# An antibody Fv against a bacterial DUF1801 domain-containing protein

The surface that the starting antibody covered on this bacterial DUF1801 domain-containing protein comprised an exposed loop and parts of the nearby strands, where tyrosines lay among polar and charged side chains. All structures and binding effects described here were computed, not measured in a laboratory.

Target sequence: MTVHPGDLSVEAYLAAVPEQRRPALERLRELVHQHLPDHVEDMTYKMPSYSANGQVEVAFASQKQYISVYFLLPSVMQQHHDRLQGHNYGKCCLRFSHPDRIDWPLLADLLVTTRSAEDRSCS

Starting Fv: VH: QVQLVQSGGEVKKPGASVKVSCKASGYSSNINFMSWVRQAPGQGLEWMGWIIALFELEKYAQKVQGRVSMTIDTHTSTANMELRSLRSDDTAVYYCAKLSGGGNNNLSTLTMAVWGQGTTVTVSS VL: DVVMTQSPLSLPVTLGQPASISCRSSQSLLDSKGNTVLSWFQQRPGQSPRRLIYKASNRDSGVPDRFSGSGSGTDFTLKISRVEAEDVGVYYCMQNLSDSWTFGGGTKVEIK

Folding the sequences together gives this model.
């Protein structure tokens, strides 16, 4: 893979995140690859982004105040609505204030749901 | 068939702030991906910044960095650009634009597909 | 920053004749996926800009066939095969490969 000016690699992105978050984001990258092995990984939204058929379906980032995980197919978050209660979430994102707060079983289930989904992206 | 309608022109004194709004309407009025461009009288186009509200990403041109803020309210389909500490050389027509890459949401190929009508901001003492 | 240089600055043309506008970037605009990240915009007198071409050669919806874009790397061309009166205006190239986007200085097309 060739890095071009203006492009970042996922490896370079992860090297630049806060040290405290890096192990969790690396684990998240592995989890996404485990459940979405045919998705293309790149930096489409300036963050690790995972596409099928040219459409980004999952992305994640180290934001200023939290780790954000995006599930861009509308039905994915909706199917798990009851499990989202108690979390910081938006229409297409799930936010964790600290790596120790990450709900790994929930993220795995959301990825499984993404793999089998047929609906359109959030945006 | 999305349309972008901007707020009306304004006259400001140096040191003041201006807020230009940009409201999307029509089919596919989702405005998560926006850019602002300005044009001083008799001059070319100058990019001011882009914002992707969904991903909490934004980038501002270095010339206005620290003086500009861009927001998008996706519920009202309204984008706002605020420019603070105005100078006379901020006199320009300010355009909002919705980004599109012809079907793909690859950020490196998204550019200004739909433009607002422009808002004239005049800064004079 | 990526510098975008347009030529000519002013282009007087005869109706019905071809016109060609050049744009040069200070560095390659090829991204890691093979896209050339260059767009062309038209601004008619008194109007908002309008995108004509994206990814160097793709015409936007509703743009007449007489407009075509070409080029790769650092050298790009916008051609109008047969200039019409409505084509008067200023044409801008722009790169968005980097996070900081830059326009060319513009080329004014006039009927002579």
């Amino acid at each position: 893979m060739t890095v071009h000016p203006g492009d970042l690699s996922v490896e370079a992105y992860l090297a630049a995140v806060p040290e405290q978050r890096r192990p969790a984001l690396e684990r998240l990258r592995e989890l996404v690859h485990q459940h979405l092995p045919d998705h293309v990984e790149d930096m489409t939204y300036k963050m690790p982004s995972y596409s099928a058929n040219g459409q980004v379906e999952v992305a994640f980032a180290s934001q200023k105040q939290y780790i954000s995980v995006y599930f861009l197919l509308p039905s994915v978050m909706q199917q798990h609505h009851d499990r989202l209660q108690g979390h910081n979430y938006g229409k297409c994102c799930l936010r964790f204030s600290h790596p120790d707060r990450i709900d790994w079983p929930l993220l795995a289930d959301l990825l499984v749901t993404t793999r089998s989904a047929e609906d359109r992206s959030c945006s | 068939q999305v349309q972008l309608v901007q707020s009306g022109g304004e006259v400001k004194k140096p040191g003041a702030s201006v807020k230009v709004s940009c409201k999307a309407s029509g089919y596919s009025s989702n405005i998560n991906f926006m850019s602002w461009v300005r044009q001083a009288p008799g001059q070319g186009l100058e990019w001011m910044g882009w914002i992707i509200a969904l991903f909490e990403l934004e980038k501002y041109a270095q010339k206005v960095q620290g003086r500009v803020s861009m927001t998008i309210d996706t519920h009202t389909s309204t984008a706002n650009m605020e420019l603070r500490s105005l100078r006379s050389d901020d006199t320009a027509v300010y355009y909002c634009a919705k980004l599109s890459g012809g079907g793909n949401n690859n950020l490196s190929t998204l550019t200004m597909a739909v433009w607002g009508q422009g808002t004239t901001v005049t800064v004079s003492s | 920053d990526v510098v975008m240089t347009q030529s000519p600055l002013s282009l007087p043309v005869t109706l019905g004749q071809p016109a060609s506008i050049s744009c040069r970037s200070s560095q390659s605009l090829l991204d890691s996926k093979g896209n050339t990240v260059l767009s062309w915009f038209q601004q008619r007198p008194g109007q908002s800009p309008r995108r004509l071409i994206y990814k160097a050669s793709n015409r936007d919806s509703g743009v007449p066939d007489r407009f075509s874009g070409s080029g790769s790397g650092t050298d790009f061309t916008l051609k109008i095969s047969r200039v019409e009166a409505e084509d008067v205006g200023v044409y801008y190239c722009m790169q968005n490969l980097s996070d900081s986007w830059t326009f060319g200085g513009g080329t004014k097309v006039e009927i002579k």

Binder residues are marked HC (heavy chain) or LC (light chain) and numbered sequentially along each chain; unmarked residues belong to the target. Each mutant was made from, and compared with, the best design so far, called the template.

Initially, HC F55 lay against Y45, M47, Y70 and L72, and HC F33 also met Y45. HC W50 and HC L57 contacted K46, which formed a salt bridge with LC D99. HC E56 reached Y66 and R95, CDR-H3 ran along T44 and Y45, and LC K33 paired with D42.

## CDR-H3 and the adjoining loops

Mutant 1 changed HC N to P at position 30, HC N to Y at position 106 and LC K to H at position 33. It outperformed the starting design in silico and became the template. HC N106 had rested on T44, whereas the longer tyrosine covered S51, G54 and V56 and hydrogen-bonded to S51. HC residues 103 to 105 also gained contacts with G54 and Q55. LC H33 held D42 by a hydrogen bond in place of the salt bridge, and HC P30 only grazed K91. The broader CDR-H3 contact plausibly helped, although no change was tested alone.

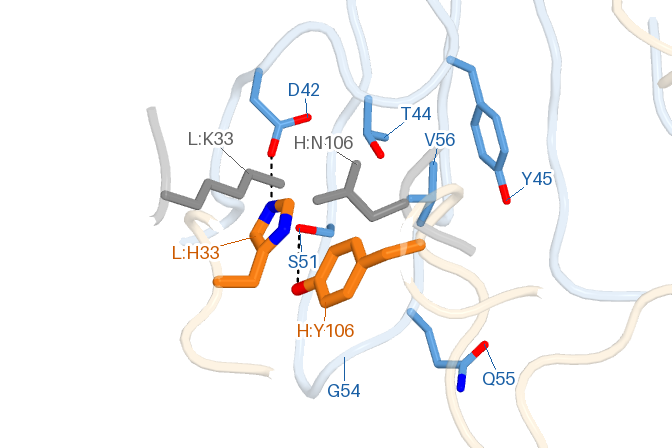
HC N to Y at position 106 and LC K to H at position 33 near D42, S51, G54 and V56, with old side chains gray, new ones orange and target residues blue. These views use one predicted model apiece and draw its polar contacts as dashes; the description keeps to bonds found in a majority of the models.

Mutant 2 changed HC F to M at position 55 and HC Y to Q at position 106. Its predicted affinity was far lower, and no reliable complex emerged. Both aromatic rings had covered several target residues, which flexible methionine and polar glutamine may have been unable to match.

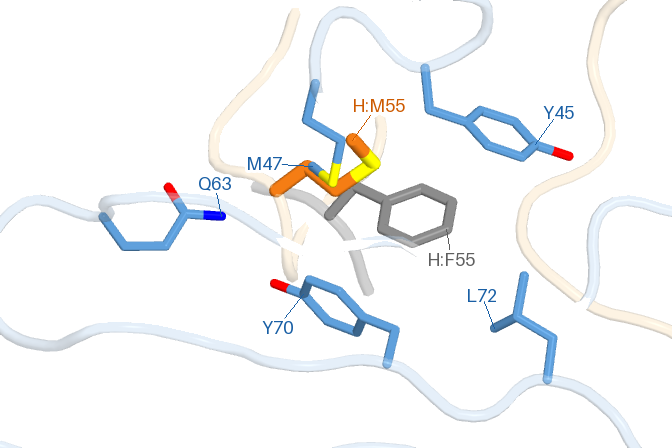
HC F to M at position 55, overlaid on the template's pose beside Y45, M47, Y70 and L72.

Three adjacent HC changes, N to L at position 105, Y to N at position 106 and L to P at position 107, left mutant 3 greatly inferior by the score. HC N105 had hydrogen-bonded to Y45, G54 and V56; leucine merely leaned on Y45. HC N106 made only glancing contacts, and proline, which lacks an amide hydrogen, lost the backbone bond to T44. The Fv settled differently, regaining the salt bridge from HC E56 to R95 but losing contacts with Q55, Q63 and Y70.

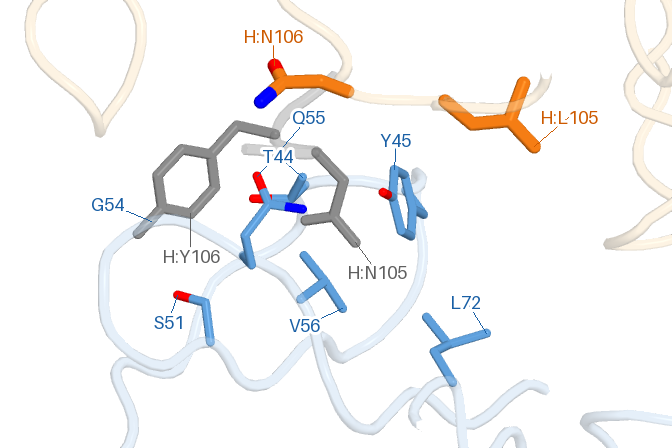
HC N to L at position 105 and Y to N at position 106, with Y45, S51, G54 and V56.

Mutant 4 carried HC G to E at position 103, N to K at position 105 and L to V at position 107. It was expected to be a much weaker binder, and its placement was uncertain. All three original residues had made backbone hydrogen bonds, so adding two long, charged side chains may have disturbed a closely fitted loop.

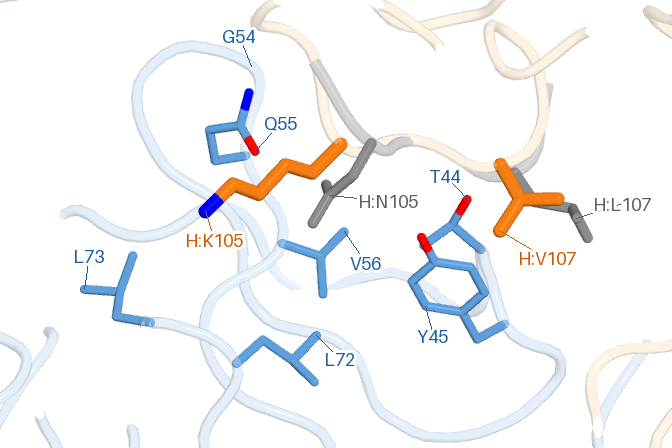
HC N to K at position 105 and L to V at position 107, overlaid on the template's pose near T44, Y45 and V56.

With HC E to H at position 56 and L to S at position 107, mutant 5 underperformed badly in silico and could not be positioned reliably. The glutamate had hydrogen-bonded to Y66, and the leucine had covered T44 and Y45. Histidine has a different reach, and serine offers little nonpolar surface.

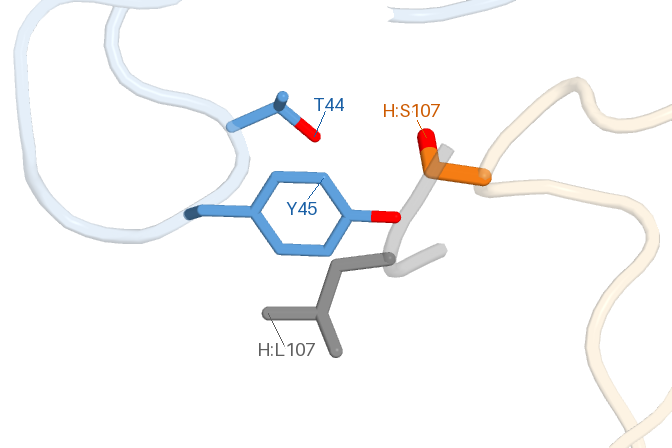
HC L to S at position 107, overlaid on the template's pose beside T44 and Y45.

## The heavy-chain loops around Y45 and Y70

In mutant 6, the HC changes were S to N at position 29, P to R at position 30 and L to M at position 54. Predicted affinity fell sharply. The first two positions lost their faint contact with K91. HC M54 kept the backbone bond to Y70, but its side chain lay against C92 instead of that ring. LC H33 gained a bond to T44, yet CDR-H3 lost backbone bonds to T44 and G54, suggesting that the disturbance spread across the interface.

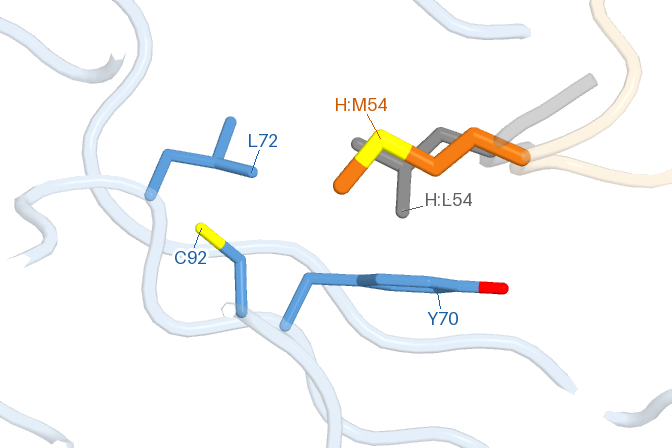
HC L to M at position 54, with Y70, L72 and C92.

HC F to Y at position 33, G to K at position 103 and L to P at position 107 made mutant 7 far inferior by the score. Its binding mode was unresolved. Proline may again have disrupted the bond to T44, but the added hydroxyl near Y45 or the lysine near Q55 could also have mattered.

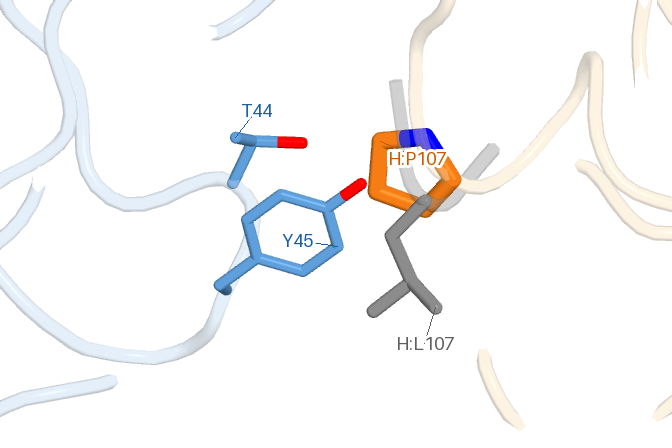
HC L to P at position 107, overlaid on the template's pose next to T44 and Y45.

Mutant 8 combined HC I to F at position 52, N to T at position 105 and L to F at position 110. It was expected to bind much more weakly and had no dependable docking position. HC I52 and HC L110 had only brushed Y45. Two rings may have crowded that space, while threonine may have been too short to reproduce the asparagine's bond to the V56 backbone.

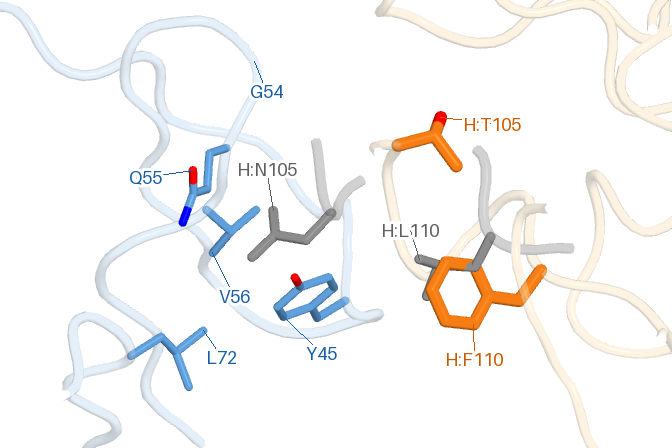
HC N to T at position 105 and L to F at position 110, with Y45, Q55 and V56.

## The surfaces near T44, K46 and S51

For mutant 9, with HC E to Q at position 56, Y to G at position 106 and L to I at position 107, predicted affinity was lower. Glutamine preserved the contacts with Q63 and Y66, which pointed to CDR-H3 as the likelier cause. Glycine bonded to Y45 through its backbone but left S51, G54 and V56 without the ring, and isoleucine moved to K46. The Fv shifted, losing backbone bonds to G54 and Q55.

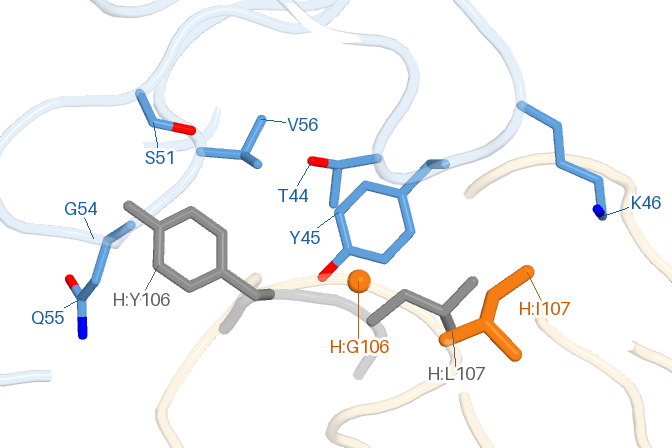
HC Y to G at position 106 and L to I at position 107, with T44, K46, S51 and V56.

Mutant 10 changed HC L to K at position 57, Y to S at position 106 and L to R at position 107. It underperformed severely in silico, yielding no trustworthy complex. Besides removing the tyrosine ring, it replaced two leucines with positive charges near K46, where repulsion was plausible.

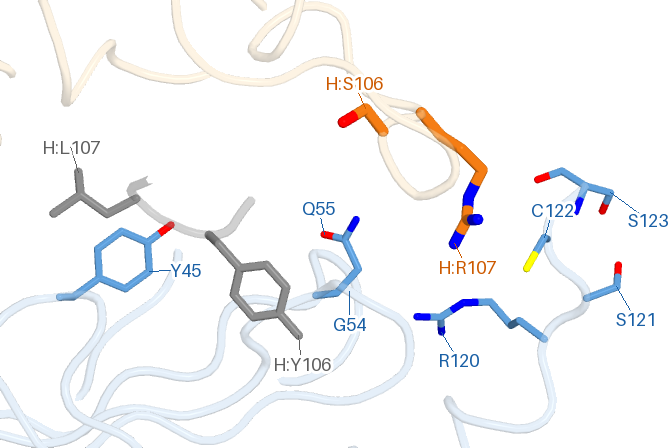
HC Y to S at position 106 and L to R at position 107, overlaid on the template's pose near Y45, G54 and Q55.

HC Y to N at position 106 and LC H to N at position 33 gave mutant 11 a much lower predicted affinity and no well-defined placement. These positions had bonded to S51 and D42, and shorter side chains may have loosened both holds. The starting design had formed an interface with HC N106, so that residue alone did not preclude one.

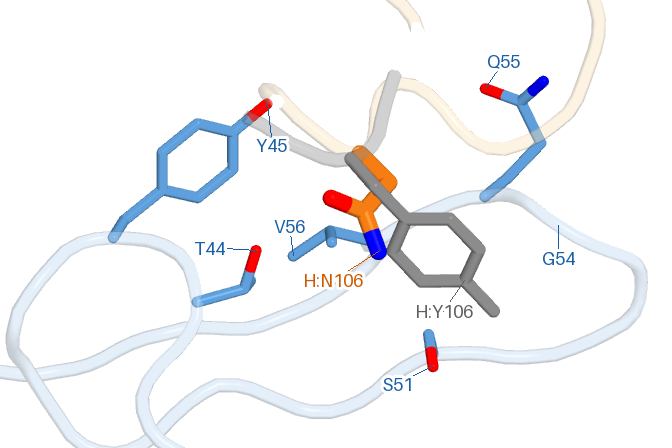
HC Y to N at position 106, overlaid on the template's pose near S51, G54 and V56.

Mutant 12, bearing HC N to Y at position 32 and F to Q at position 33, was far inferior by the score and could not be docked with confidence. HC N32 had made no lasting contact, whereas HC F33 had rested against Y45. Loss of that ring was the more direct explanation, though the new tyrosine could have distorted CDR-H1.

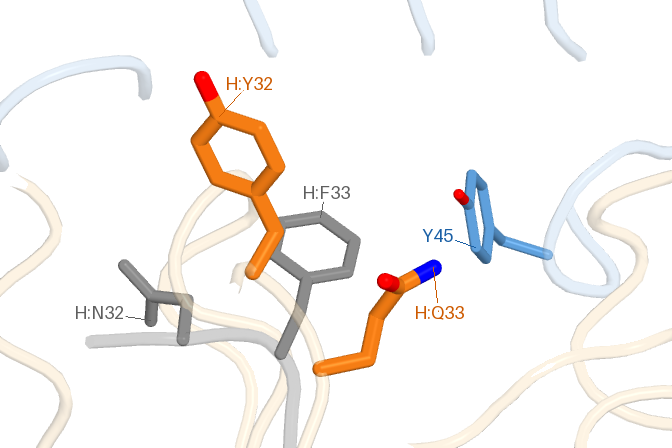
HC N to Y at position 32 and F to Q at position 33, beside Y45.

## The rim of the interface and CDR-H2

Mutant 13 introduced HC S to D at position 100, LC N to T at position 96 and LC L to I at position 97. It was superior by the score and became the template. None of these positions touched the target consistently, before or after. HC N104 exchanged its nonbonded contact with G54 for a hydrogen bond to that residue's backbone. An indirect effect on loop shape was possible, but the contacts did not establish a cause.

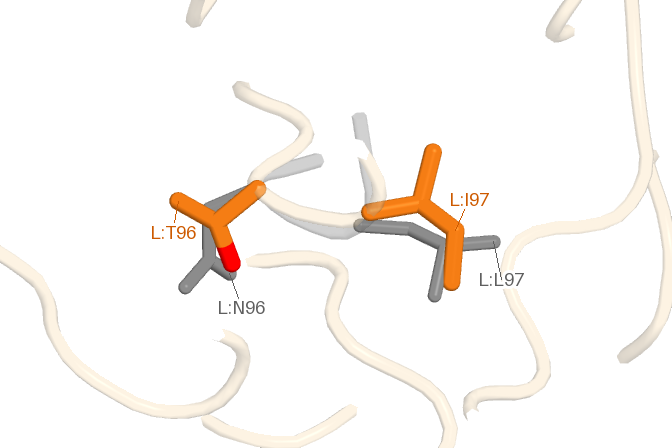
LC N to T at position 96 and L to I at position 97, with no target residue near enough to be drawn.

HC L to I at position 57 and LC S to L at position 32 gave mutant 14 a higher predicted affinity, and both changes were carried forward. HC L57 had touched Y45 and K46; isoleucine kept only Y45, while HC W50 settled against K46. LC L32 lost the serine's fleeting contact with H4. A better fit around K46 may have contributed, but the two changes were not separated.

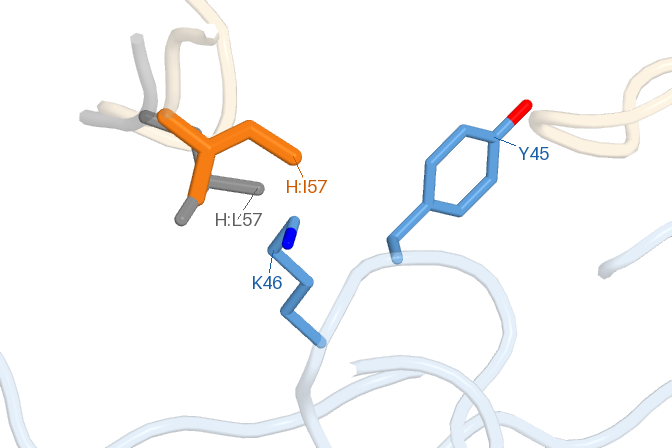
HC L to I at position 57, with Y45 and K46.

Mutant 15 had HC L to G at position 54, I to P at position 57 and G to I at position 103. It was expected to be a far weaker binder, and its orientation remained uncertain. Glycine removed the side chain that had covered Y70, proline may have bent CDR-H2, and isoleucine added bulk where the backbone had bonded to Q55.

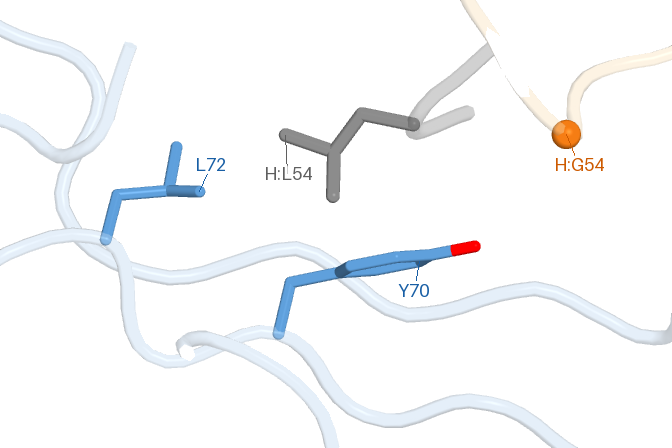
HC L to G at position 54, overlaid on the template's pose beside Y70 and L72.

With HC L to F at position 54, HC E to D at position 56 and LC H to Q at position 33, mutant 16 underperformed greatly in silico. Phenylalanine kept Y70 and additionally reached L72 and C92, and glutamine retained the bond to D42. Aspartate, one methylene shorter than glutamate, lost Y66 and scarcely reached Q63. That was the clearest loss, and wider contact at HC position 54 did not rescue the mutant.

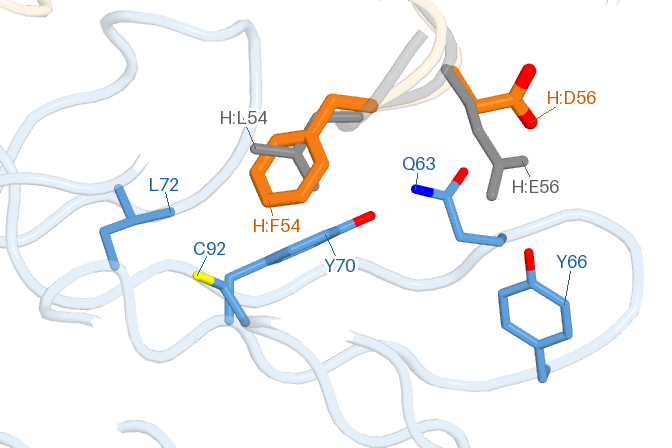
HC L to F at position 54 and E to D at position 56, with Q63, Y66, Y70, L72 and C92.

Mutant 17 changed HC I to D at position 57 and Y to H at position 106. Predicted affinity was far lower, with no credible complex. Aspartate put a charge where a hydrocarbon had met Y45, and histidine, though aromatic, was probably too short to cover V56 while bonding to S51.

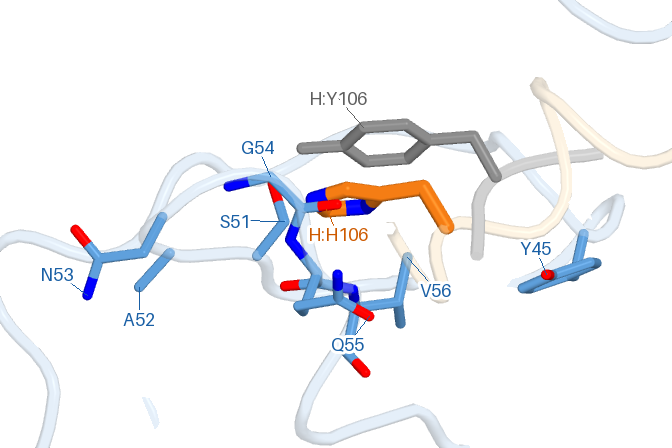
HC Y to H at position 106, overlaid on the template's pose near S51, G54 and V56.

## The interface as a whole

Mutant 14 was the best design, far outperforming the starting Fv in silico, and its interface was modelled with confidence. It carried HC P30, I57, D100 and Y106 together with LC L32, H33, T96 and I97.

Final Fv: VH: QVQLVQSGGEVKKPGASVKVSCKASGYSSPINFMSWVRQAPGQGLEWMGWIIALFEIEKYAQKVQGRVSMTIDTHTSTANMELRSLRSDDTAVYYCAKLDGGGNNYLSTLTMAVWGQGTTVTVSS VL: DVVMTQSPLSLPVTLGQPASISCRSSQSLLDLHGNTVLSWFQQRPGQSPRRLIYKASNRDSGVPDRFSGSGSGTDFTLKISRVEAEDVGVYYCMQTISDSWTFGGGTKVEIK

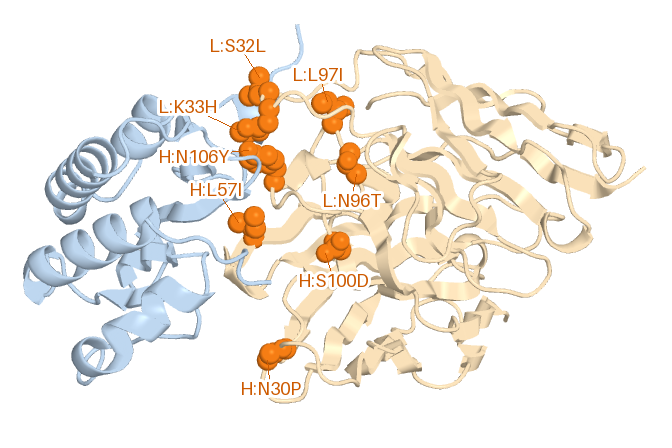
The final complex, with the target pale blue, the binder pale orange and side chains that differed from the start as orange spheres.

The predictions favored nonpolar side chains around Y45, supplied by HC F33, I52, F55, I57 and L107, with HC F55 extending to M47, Y70 and L72 and HC L54 lying on Y70. They also favored a long aromatic hydrogen-bonding residue, HC Y106, across S51, G54 and V56. Beside it, small HC G103 and polar HC N104 and N105 bonded along G54 to V56, while the HC L107 backbone held T44.

Polar partners completed the site: a side chain of glutamate's length at HC position 56 for Y66, LC H33 for D42, HC S29 for K91, and acidic LC D99 for K46, which HC W50 also covered.

Because changes always came in groups, the warnings apply to combinations. The predictions disfavored those that removed the rings at HC positions 33, 55 or 106, shortened HC E56, replaced HC N105, enlarged HC G103, or put charge or proline at HC positions 57 or 107.